Mutating a nanobody against a Micrococcales N-acetyltransferase

The target was an N-acetyltransferase from Micrococcales, or possibly one domain of it: MTEPTGEGANDPTDDSPTTIEVVDNPARSRFELLDGGRVIGIASYAVVHAEGGGDGGDVDRVVFFHTEVDPEYEGRGLAGRLADFALSSTVAAGRQIVALCPYIKVYLRRHPEPYAAHVVRPTDADVDAADEAARAAAG

The starting design was a nanobody (VHH): QVQLVESGGGLVQAGGSLRLSCAASGFTLGYKPMAWYRQAPGKEREWVAAILGSTGSTKYADSVKGRFTISRDNAKNTVYLQMNSLKPEDTAVYYCYVLSIPEYWGQGTQVTVSA

Co-folded model of the target and the binder:
């Protein structure tokens, strides 16, 4: 029999979520684990813009304040995948890492390369930005 | 069965105190960001207080600062809102919120402050 070829005209059962993806969602200020489009993990962040003199490249800080994976998905290494993607994306964007949440702190201690050179200590402004982002997430 | 259940509301005279509790079941509060919101009749839901679990930082709306205290007891899997020096304008349904996957909202507990 011919295979399905139409867009949106696939198998009438639910999606077949066999591939878990990690994406950045800047509109929600979080990295996400997706299972068939369903959010099953988050690494929530706030961006603090560096004070720069003139047009020189500013160095932003990404402040990680909450990391979570759906308990039904635990034991699959997904939190580590999420952390690695989030941290590597931050470094690739030329940004510094501020770790407020316990999971990211532990992850960085256990996996110092290549992230350690990009980690900076939290400031009061970083904590304030995280508080603001957490409020915005609640709506 | 994942849920948040608020309790501790009731009728109180102005100047009095109440302590609201928000007990989580089916999941661990841990260091998740948590907040209290309230909604008075005919008004939008408004933020009251929050605790950023990763640092323990607390923040309050200007209208309650100095009177209300948010706290967390992880051994009891519960968030509290201690409300002192209550005023009639504090009358509202109070909701507990936890930033999680999915987000969790409690069903609400009524607080009524009589003049």
């Amino acid at each position: 029999m011919t295979e399905p070829t139409g867009e949106g005209a696939n198998d009438p059962t639910d999606d077949s979520p066999t591939t878990i993806e990690v994406v950045d969602n800047p509109a929600r200020s979080r990295f996400e684990l997706l299972d068939g489009g369903r959010v099953i993990g988050i690494a929530s962040y706030a961006v603090v813009h560096a004070e720069g003199g003139g047009d020189g490249g500013d160095v932003d800080r990404v402040v990680f304040f909450h990391t979570e994976v759906d308990p039904e998905y635990e034991g699959r290494g997904l939190a580590g995948r999420l952390a690695d993607f989030a941290l590597s994306s931050t470094v690739a964007a030329g940004r510094q890492i501020v770790a407020l949440c316990p999971y990211i702190k532990v992850y960085l201690r256990r996996h110092p390369e290549p992230y350690a050179a990009h980690v900076v200590r939290p400031t009061d402004a970083d904590v304030d930005a995280a508080d603001e982002a957490a409020r915005a997430a609640a709506g | 069965q994942v849920q948040l259940v608020e309790s501790g509301g009731g009728l109180v005279q102005a100047g009095g105190s109440l302590r609201l509790s928000c007990a989580a079941s089916g999941f661990t509060l841990g260091y998740k960001p948590m907040a209290w919101y309230r909604q008075a009749p005919g008004k939008e839901r408004e933020w009251v207080a929050a605790i950023l679990g990763s640092t323990g930082s607390t923040k309050y709306a200007d209208s309650v600062k100095g009177r209300f205290t948010i706290s967390r007891d992880n051994a009891k899997n519960t968030v509290y809102l201690q409300m002192n020096s209550l005023k009639p304008e504090d009358t509202a349904v109070y909701y507990c919120y936890v930033l999680s996957i999915p987000e969790y909202w409690g069903q609400g507990t009524q607080v009524t402050v009589s003049a």

All structures and binding effects described here were computed, not measured. Residues are numbered sequentially along each chain, not by an antibody scheme.

The starting design engaged the target with all three CDR loops. In CDR1, Tyr31 touched target Pro102, Lys32 formed a salt bridge with target Glu68, and Pro33 sat against target Phe65, His66 and Ala134. CDR2 lay along the target helix bearing Val127, Asp128 and Asp131. In CDR3, Leu99 met target His66 and Ala137, while Ile101 covered the target strand from Val39 to Ile42. Each trial mutated the baseline, meaning the best design so far, and was compared with it.

1. Ser57Asp in CDR2 and Tyr97Trp in CDR3 were together expected to enhance affinity greatly. Ser57 had hydrogen-bonded to target Asp131, whereas Asp57 rested on target Val127, near the like charges of Asp128 and Asp131. Trp97 extended the tyrosine's contact with target Ala138 to Ala137. Binder Lys59 also gained a salt bridge to target Asp131, while Ile101 lost a backbone hydrogen bond to target Glu68. The broader ring and new salt bridge may have outweighed the repulsion, though neither mutation was tested alone. Both entered the baseline.

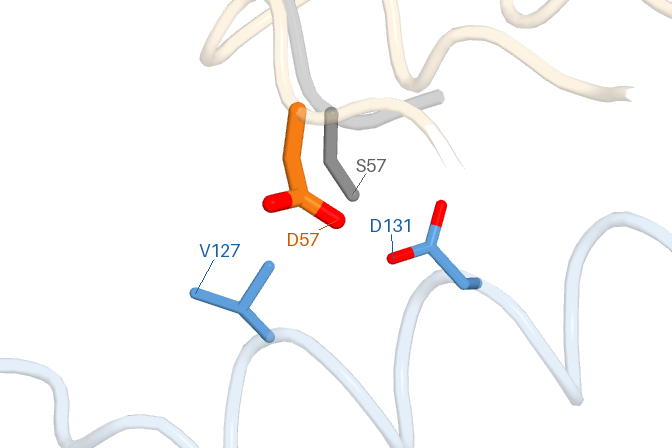
Ser57Asp beside target Val127 and Asp131, with the old side chain gray, the new one orange and target residues blue. Dashes in these pictures mark polar contacts in a single prediction; the discussion ignores those that don't recur across predictions.

2. For Pro33Thr in CDR1 with Glu103Asp in CDR3, the predicted effect was strongly negative. Pro33 had fitted against target Phe65, His66 and Ala134, but threonine only grazed Ala134, and neighbouring Tyr31 and Lys32 lost contact with target Pro102 and His66, respectively. Either acid at position 103 hardly reached the target, so loss of the rigid proline ring seemed the likelier cause. Neither mutation was kept.

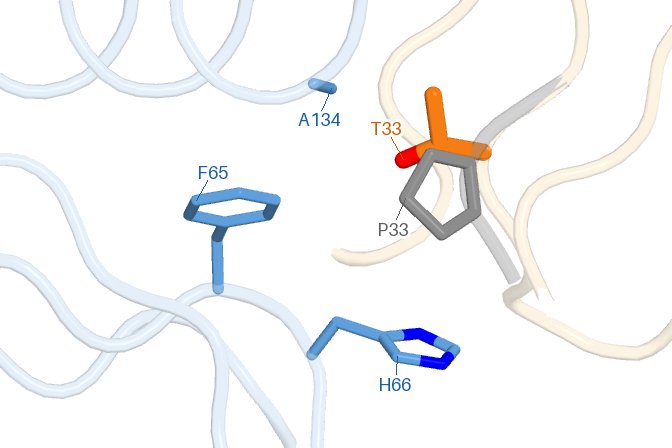
Pro33Thr with target Phe65, His66 and Ala134.

3. Leu52Ile and Asp57Pro, both in CDR2, were expected to reduce affinity sharply. Leu52 had lain against target Phe65, Ala130 and Asp131, and Asp57 against target Val127. The variant could not be placed reliably, leaving no new contacts to interpret. Isoleucine branches near the backbone and proline restricts it, so either might have distorted the loop. The baseline stood.

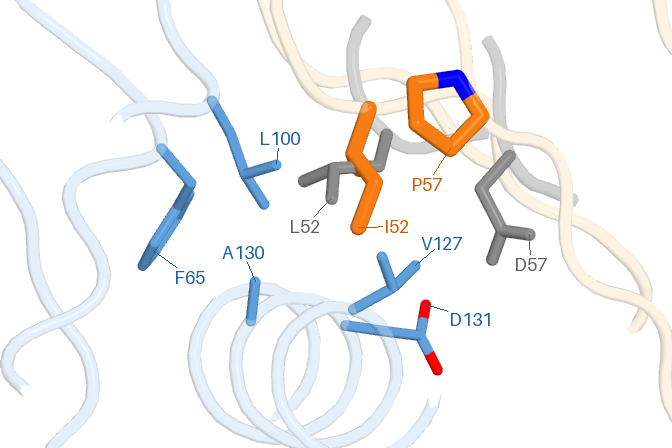
Leu52Ile and Asp57Pro among target Phe65, Leu100, Val127, Ala130 and Asp131.

4. Ser54Ala in CDR2 came with Leu99Tyr in CDR3, and the predicted effect was strongly positive. Tyr99 retained leucine's contacts with target His66 and Ala137, added Ile42, Phe65 and Ala134, and hydrogen-bonded to Ser44. A ring tipped with a hydroxyl appeared well suited to this largely nonpolar site between strands and helix. Ala54 gave up serine's hydrogen bond to the target Phe65 backbone and lay against target Leu100 and Cys101. Binder Asp57 also no longer sat close to the helix's aspartates. Tyrosine offered the more obvious explanation, but its share was not isolated. Both mutations joined the baseline.

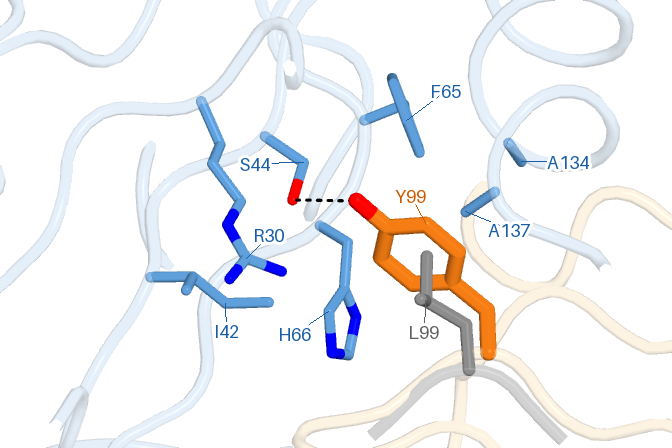
Leu99Tyr among target Arg30, Ile42, Ser44, Phe65, His66, Ala134 and Ala137.

5. Combining Leu52Val in CDR2 with the CDR3 reversion Tyr99Leu was expected to reduce affinity greatly. No dependable binding geometry emerged. Leucine could not supply tyrosine's hydrogen bond to target Ser44, and the shorter valine may have failed to span target Phe65, Val127 and Ala130. Earlier designs had docked with Leu99, which suggested that the change at position 52 contributed. The pair was discarded.

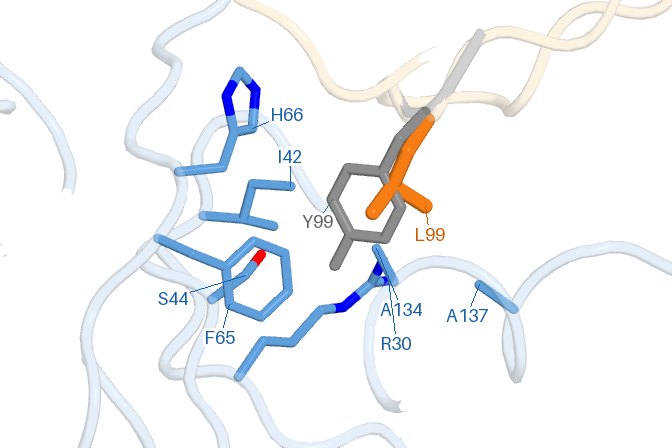
Tyr99Leu overlaid on the baseline pose, near target Ile42, Ser44, Phe65 and His66.

6. Tyr31Arg in CDR1 and Glu103Lys in CDR3 had a strongly negative predicted effect. In the baseline, Tyr31 leaned on target Pro102, while Glu103 touched target Ala138 and hydrogen-bonded to the Gly139 backbone. The variant's placement was uncertain. Losing an aromatic ring against proline, or reversing a charge beside the end of the target chain, could each have been costly. The baseline was unchanged.

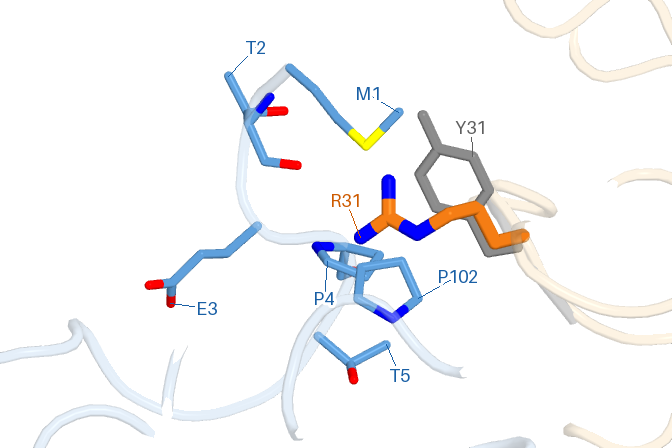
Tyr31Arg overlaid on the baseline pose, with target Pro102 and Met1 through Thr5.

7. With Lys32Arg in CDR1 and Tyr99Pro in CDR3, the predicted effect was large and negative. The nanobody adopted a different pose: Arg32 merely brushed target Pro12, whereas lysine had met His66, and Pro99 lay against target Ser88, Val91 and Ala92. Proline lacks tyrosine's reach and constrains the backbone, which may have made the original site untenable. Neither mutation was carried forward.

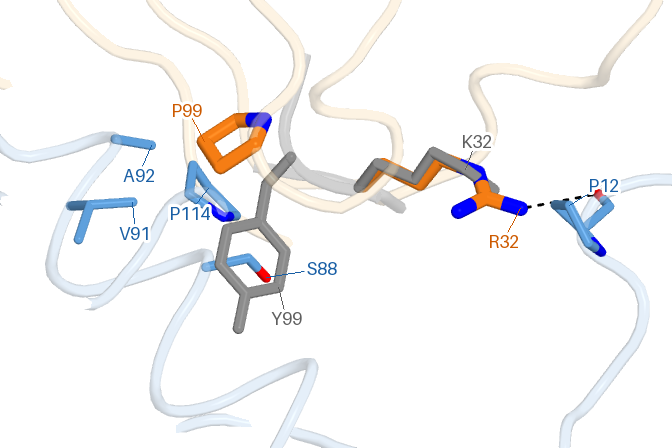
Tyr99Pro and Lys32Arg, with the baseline binder overlaid on the variant's pose, near target Pro12, Ser88, Val91 and Ala92.

8. The CDR3 mutations Trp97Tyr and Tyr99Glu were expected to reduce affinity substantially. Trp97 had covered target Ala134, Arg135 and Ala138, but tyrosine reached only Ala138. Glu99 still hydrogen-bonded to target Ser44 and touched His66, yet lost Ile42, Phe65, Ala134 and Ala137. Binder Lys32 regained a salt bridge to target Glu68. These polar interactions apparently could not replace broad aromatic packing, and the baseline was retained.

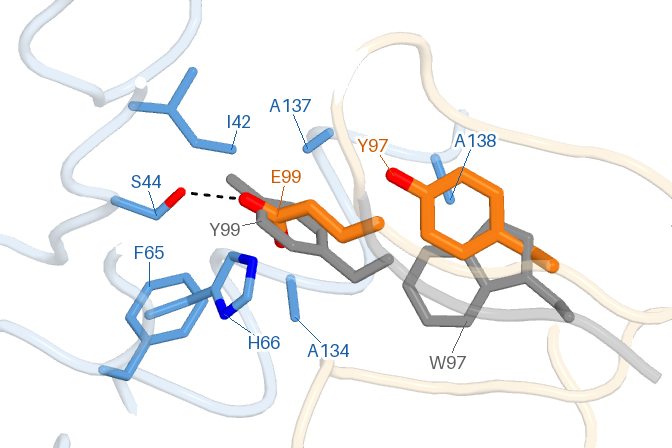
Tyr99Glu and Trp97Tyr with target Ile42, Ser44, Phe65, His66, Ala134, Ala137 and Ala138.

9. Ala54Lys in CDR2 was paired with Tyr99Arg in CDR3, for a strongly negative predicted effect. The complex was too uncertain to show new contacts. Both mutations put long, charged side chains at mostly nonpolar sites, so lysine may have crowded target Leu100 and Cys101, and arginine may have fitted poorly beside target Ile42 and Phe65. Both were dropped.

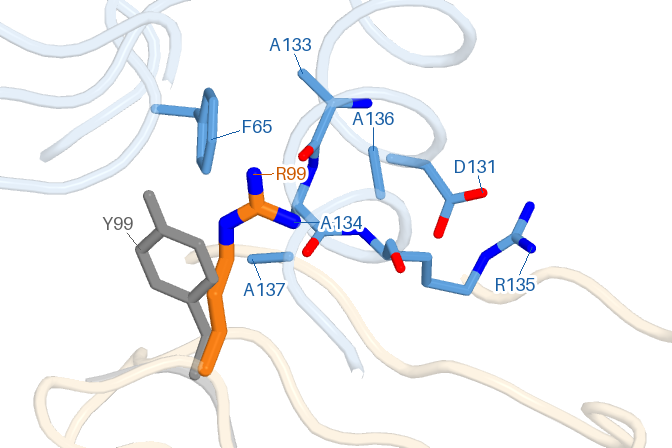
Tyr99Arg overlaid on the baseline pose, near target Phe65, Asp131 and Ala133 through Ala137.

10. Pro33Leu in CDR1 and Glu103Gln in CDR3 were expected to reduce affinity. Leu33 kept contact with target Ala134 but lost Phe65 and His66, and binder Leu52 came away from target Phe65 and Ala130. Gln103 hydrogen-bonded to the target backbone at Ala137 instead of Gly139. As with threonine, replacing Pro33 coincided with losses nearby, suggesting that proline helped seat the surrounding loops. The baseline remained in place.

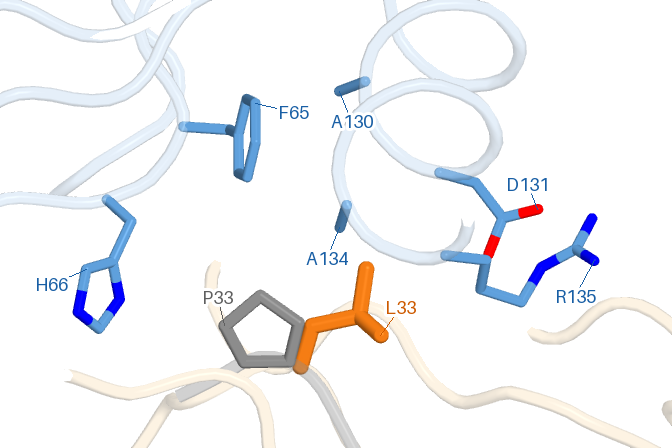
Pro33Leu among target Phe65, His66, Ala130, Asp131, Ala134 and Arg135.

11. The predicted effect of Pro33Val in CDR1 with Tyr99Glu in CDR3 was strongly negative. Both original rings had contacted target Phe65, His66 and Ala134, so replacing them together probably undermined the hold on this shared patch. Without a trustworthy pose for the variant, that remained an inference. The mutations were not adopted.

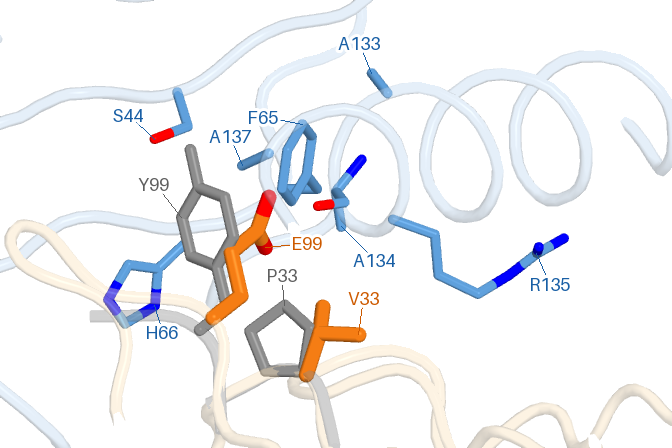
Tyr99Glu and Pro33Val overlaid on the baseline pose, near target Ser44, Phe65, His66 and Ala134.

12. Tyr31Leu in CDR1, together with Tyr99Asp in CDR3, was expected to reduce affinity greatly. Leu31 preserved the contact with target Pro102. Asp99, however, made only a backbone hydrogen bond to target His66 in place of tyrosine's extensive packing and its bond to Ser44, and binder Trp97 lost target Arg135. The short, charged aspartate was the more plausible cause. The baseline held.

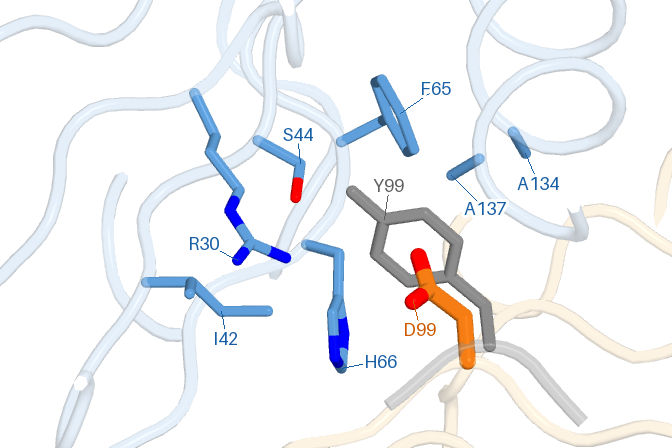
Tyr99Asp with target Ile42, Ser44, Phe65, His66, Ala134 and Ala137.

13. When Leu52Pro in CDR2 accompanied Ile101Tyr in CDR3, the predicted effect was heavily negative. The variant had no reliable placement. Ile101 had fitted along target Val39 to Ile42 and against Glu68, where tyrosine may have been too bulky. Proline may equally have disturbed CDR2, since the variants carrying Ile52 or Val52 had also lacked a clear pose. The pair was set aside.

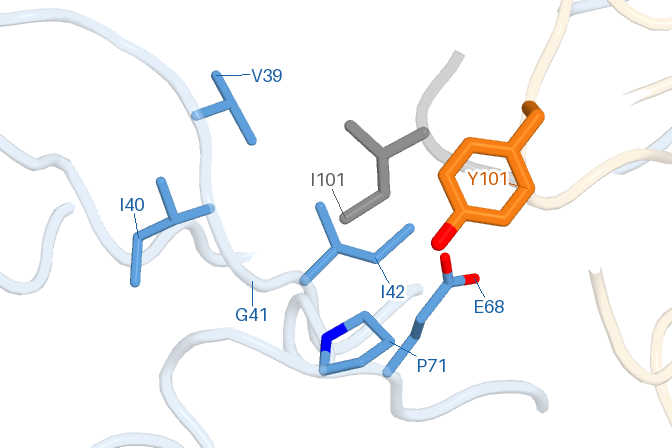
Ile101Tyr overlaid on the baseline pose, beside target Val39 through Ile42, Glu68 and Pro71.

14. Trp97Met and Tyr99Arg, both in CDR3, were expected to reduce affinity by a wide margin. They removed the aromatic rings that had covered the end of the target helix and reached its neighbouring strands. Flexible side chains perhaps could not reproduce those flat surfaces, although the modelled complex was too doubtful to show this. Neither entered the baseline.

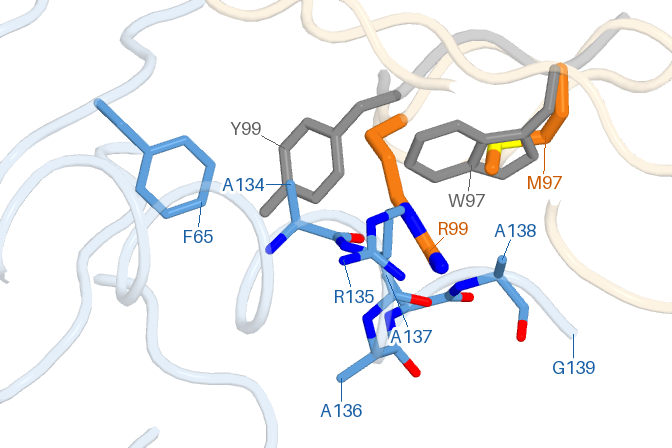
Tyr99Arg and Trp97Met overlaid on the baseline pose, with target Phe65 and Ala134 through Gly139.

15. Lys32Arg in CDR1 and Ile101Leu in CDR3 gave a strongly negative predicted effect. Lys32 had rested on target His66, and Ile101 on the target strand around Ile40. The variant could not be positioned with confidence, and the contacts did not explain so large a loss from conservative mutations. Side-chain shape may have mattered at either site. Both were rejected.

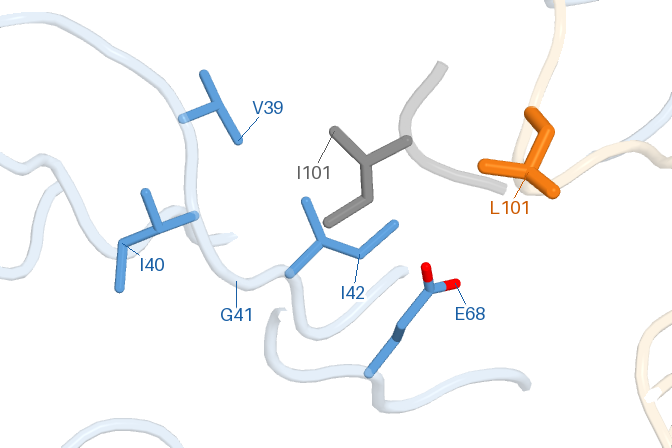
Ile101Leu overlaid on the baseline pose, beside target Val39 through Ile42 and Glu68.

The best design came from trial 4 and carried Ser54Ala, Ser57Asp, Tyr97Trp and Leu99Tyr. Its interface was predicted with confidence, and together these mutations were expected to enhance affinity greatly over the start.

Its sequence was: QVQLVESGGGLVQAGGSLRLSCAASGFTLGYKPMAWYRQAPGKEREWVAAILGATGDTKYADSVKGRFTISRDNAKNTVYLQMNSLKPEDTAVYYCWVYSIPEYWGQGTQVTVSA

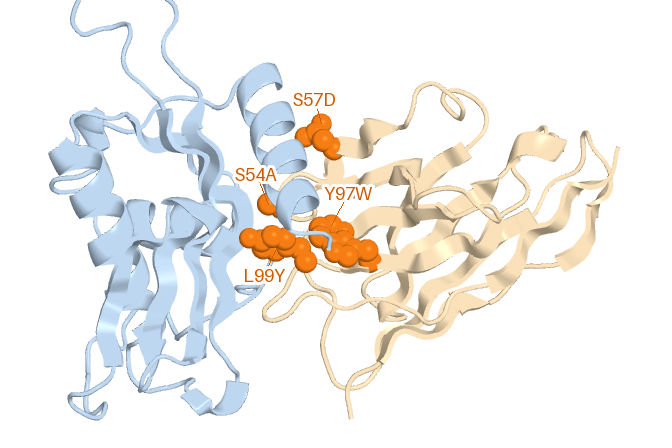
The whole final complex, with the target pale blue, the binder pale orange and side chains that differ from the start as orange spheres.

Against this target, the predictions favored large aromatic side chains in CDR3: Tyr99 between the strands and helix, hydrogen-bonded to target Ser44, and Trp97 over target Ala134, Arg135 and Ala138. Around them they favored closely fitting nonpolar residues, with Pro33 and Leu52 at target Phe65, a small Ala54 at target Leu100 and Cys101, and Ile101 along target Val39 to Ile42. Polar contacts completed the interface, linking binder Lys59, Ser100 and Glu103 to target Asp128, Glu68 and the Gly139 backbone, respectively.

The predictions disfavored variants with a charged or smaller residue at binder position 99, or with Pro33, Leu52, Trp97 or Ile101 replaced, even by similar side chains. Because mutations always came in pairs, the lesson was firmest where it recurred most often: the preference for an aromatic ring at position 99.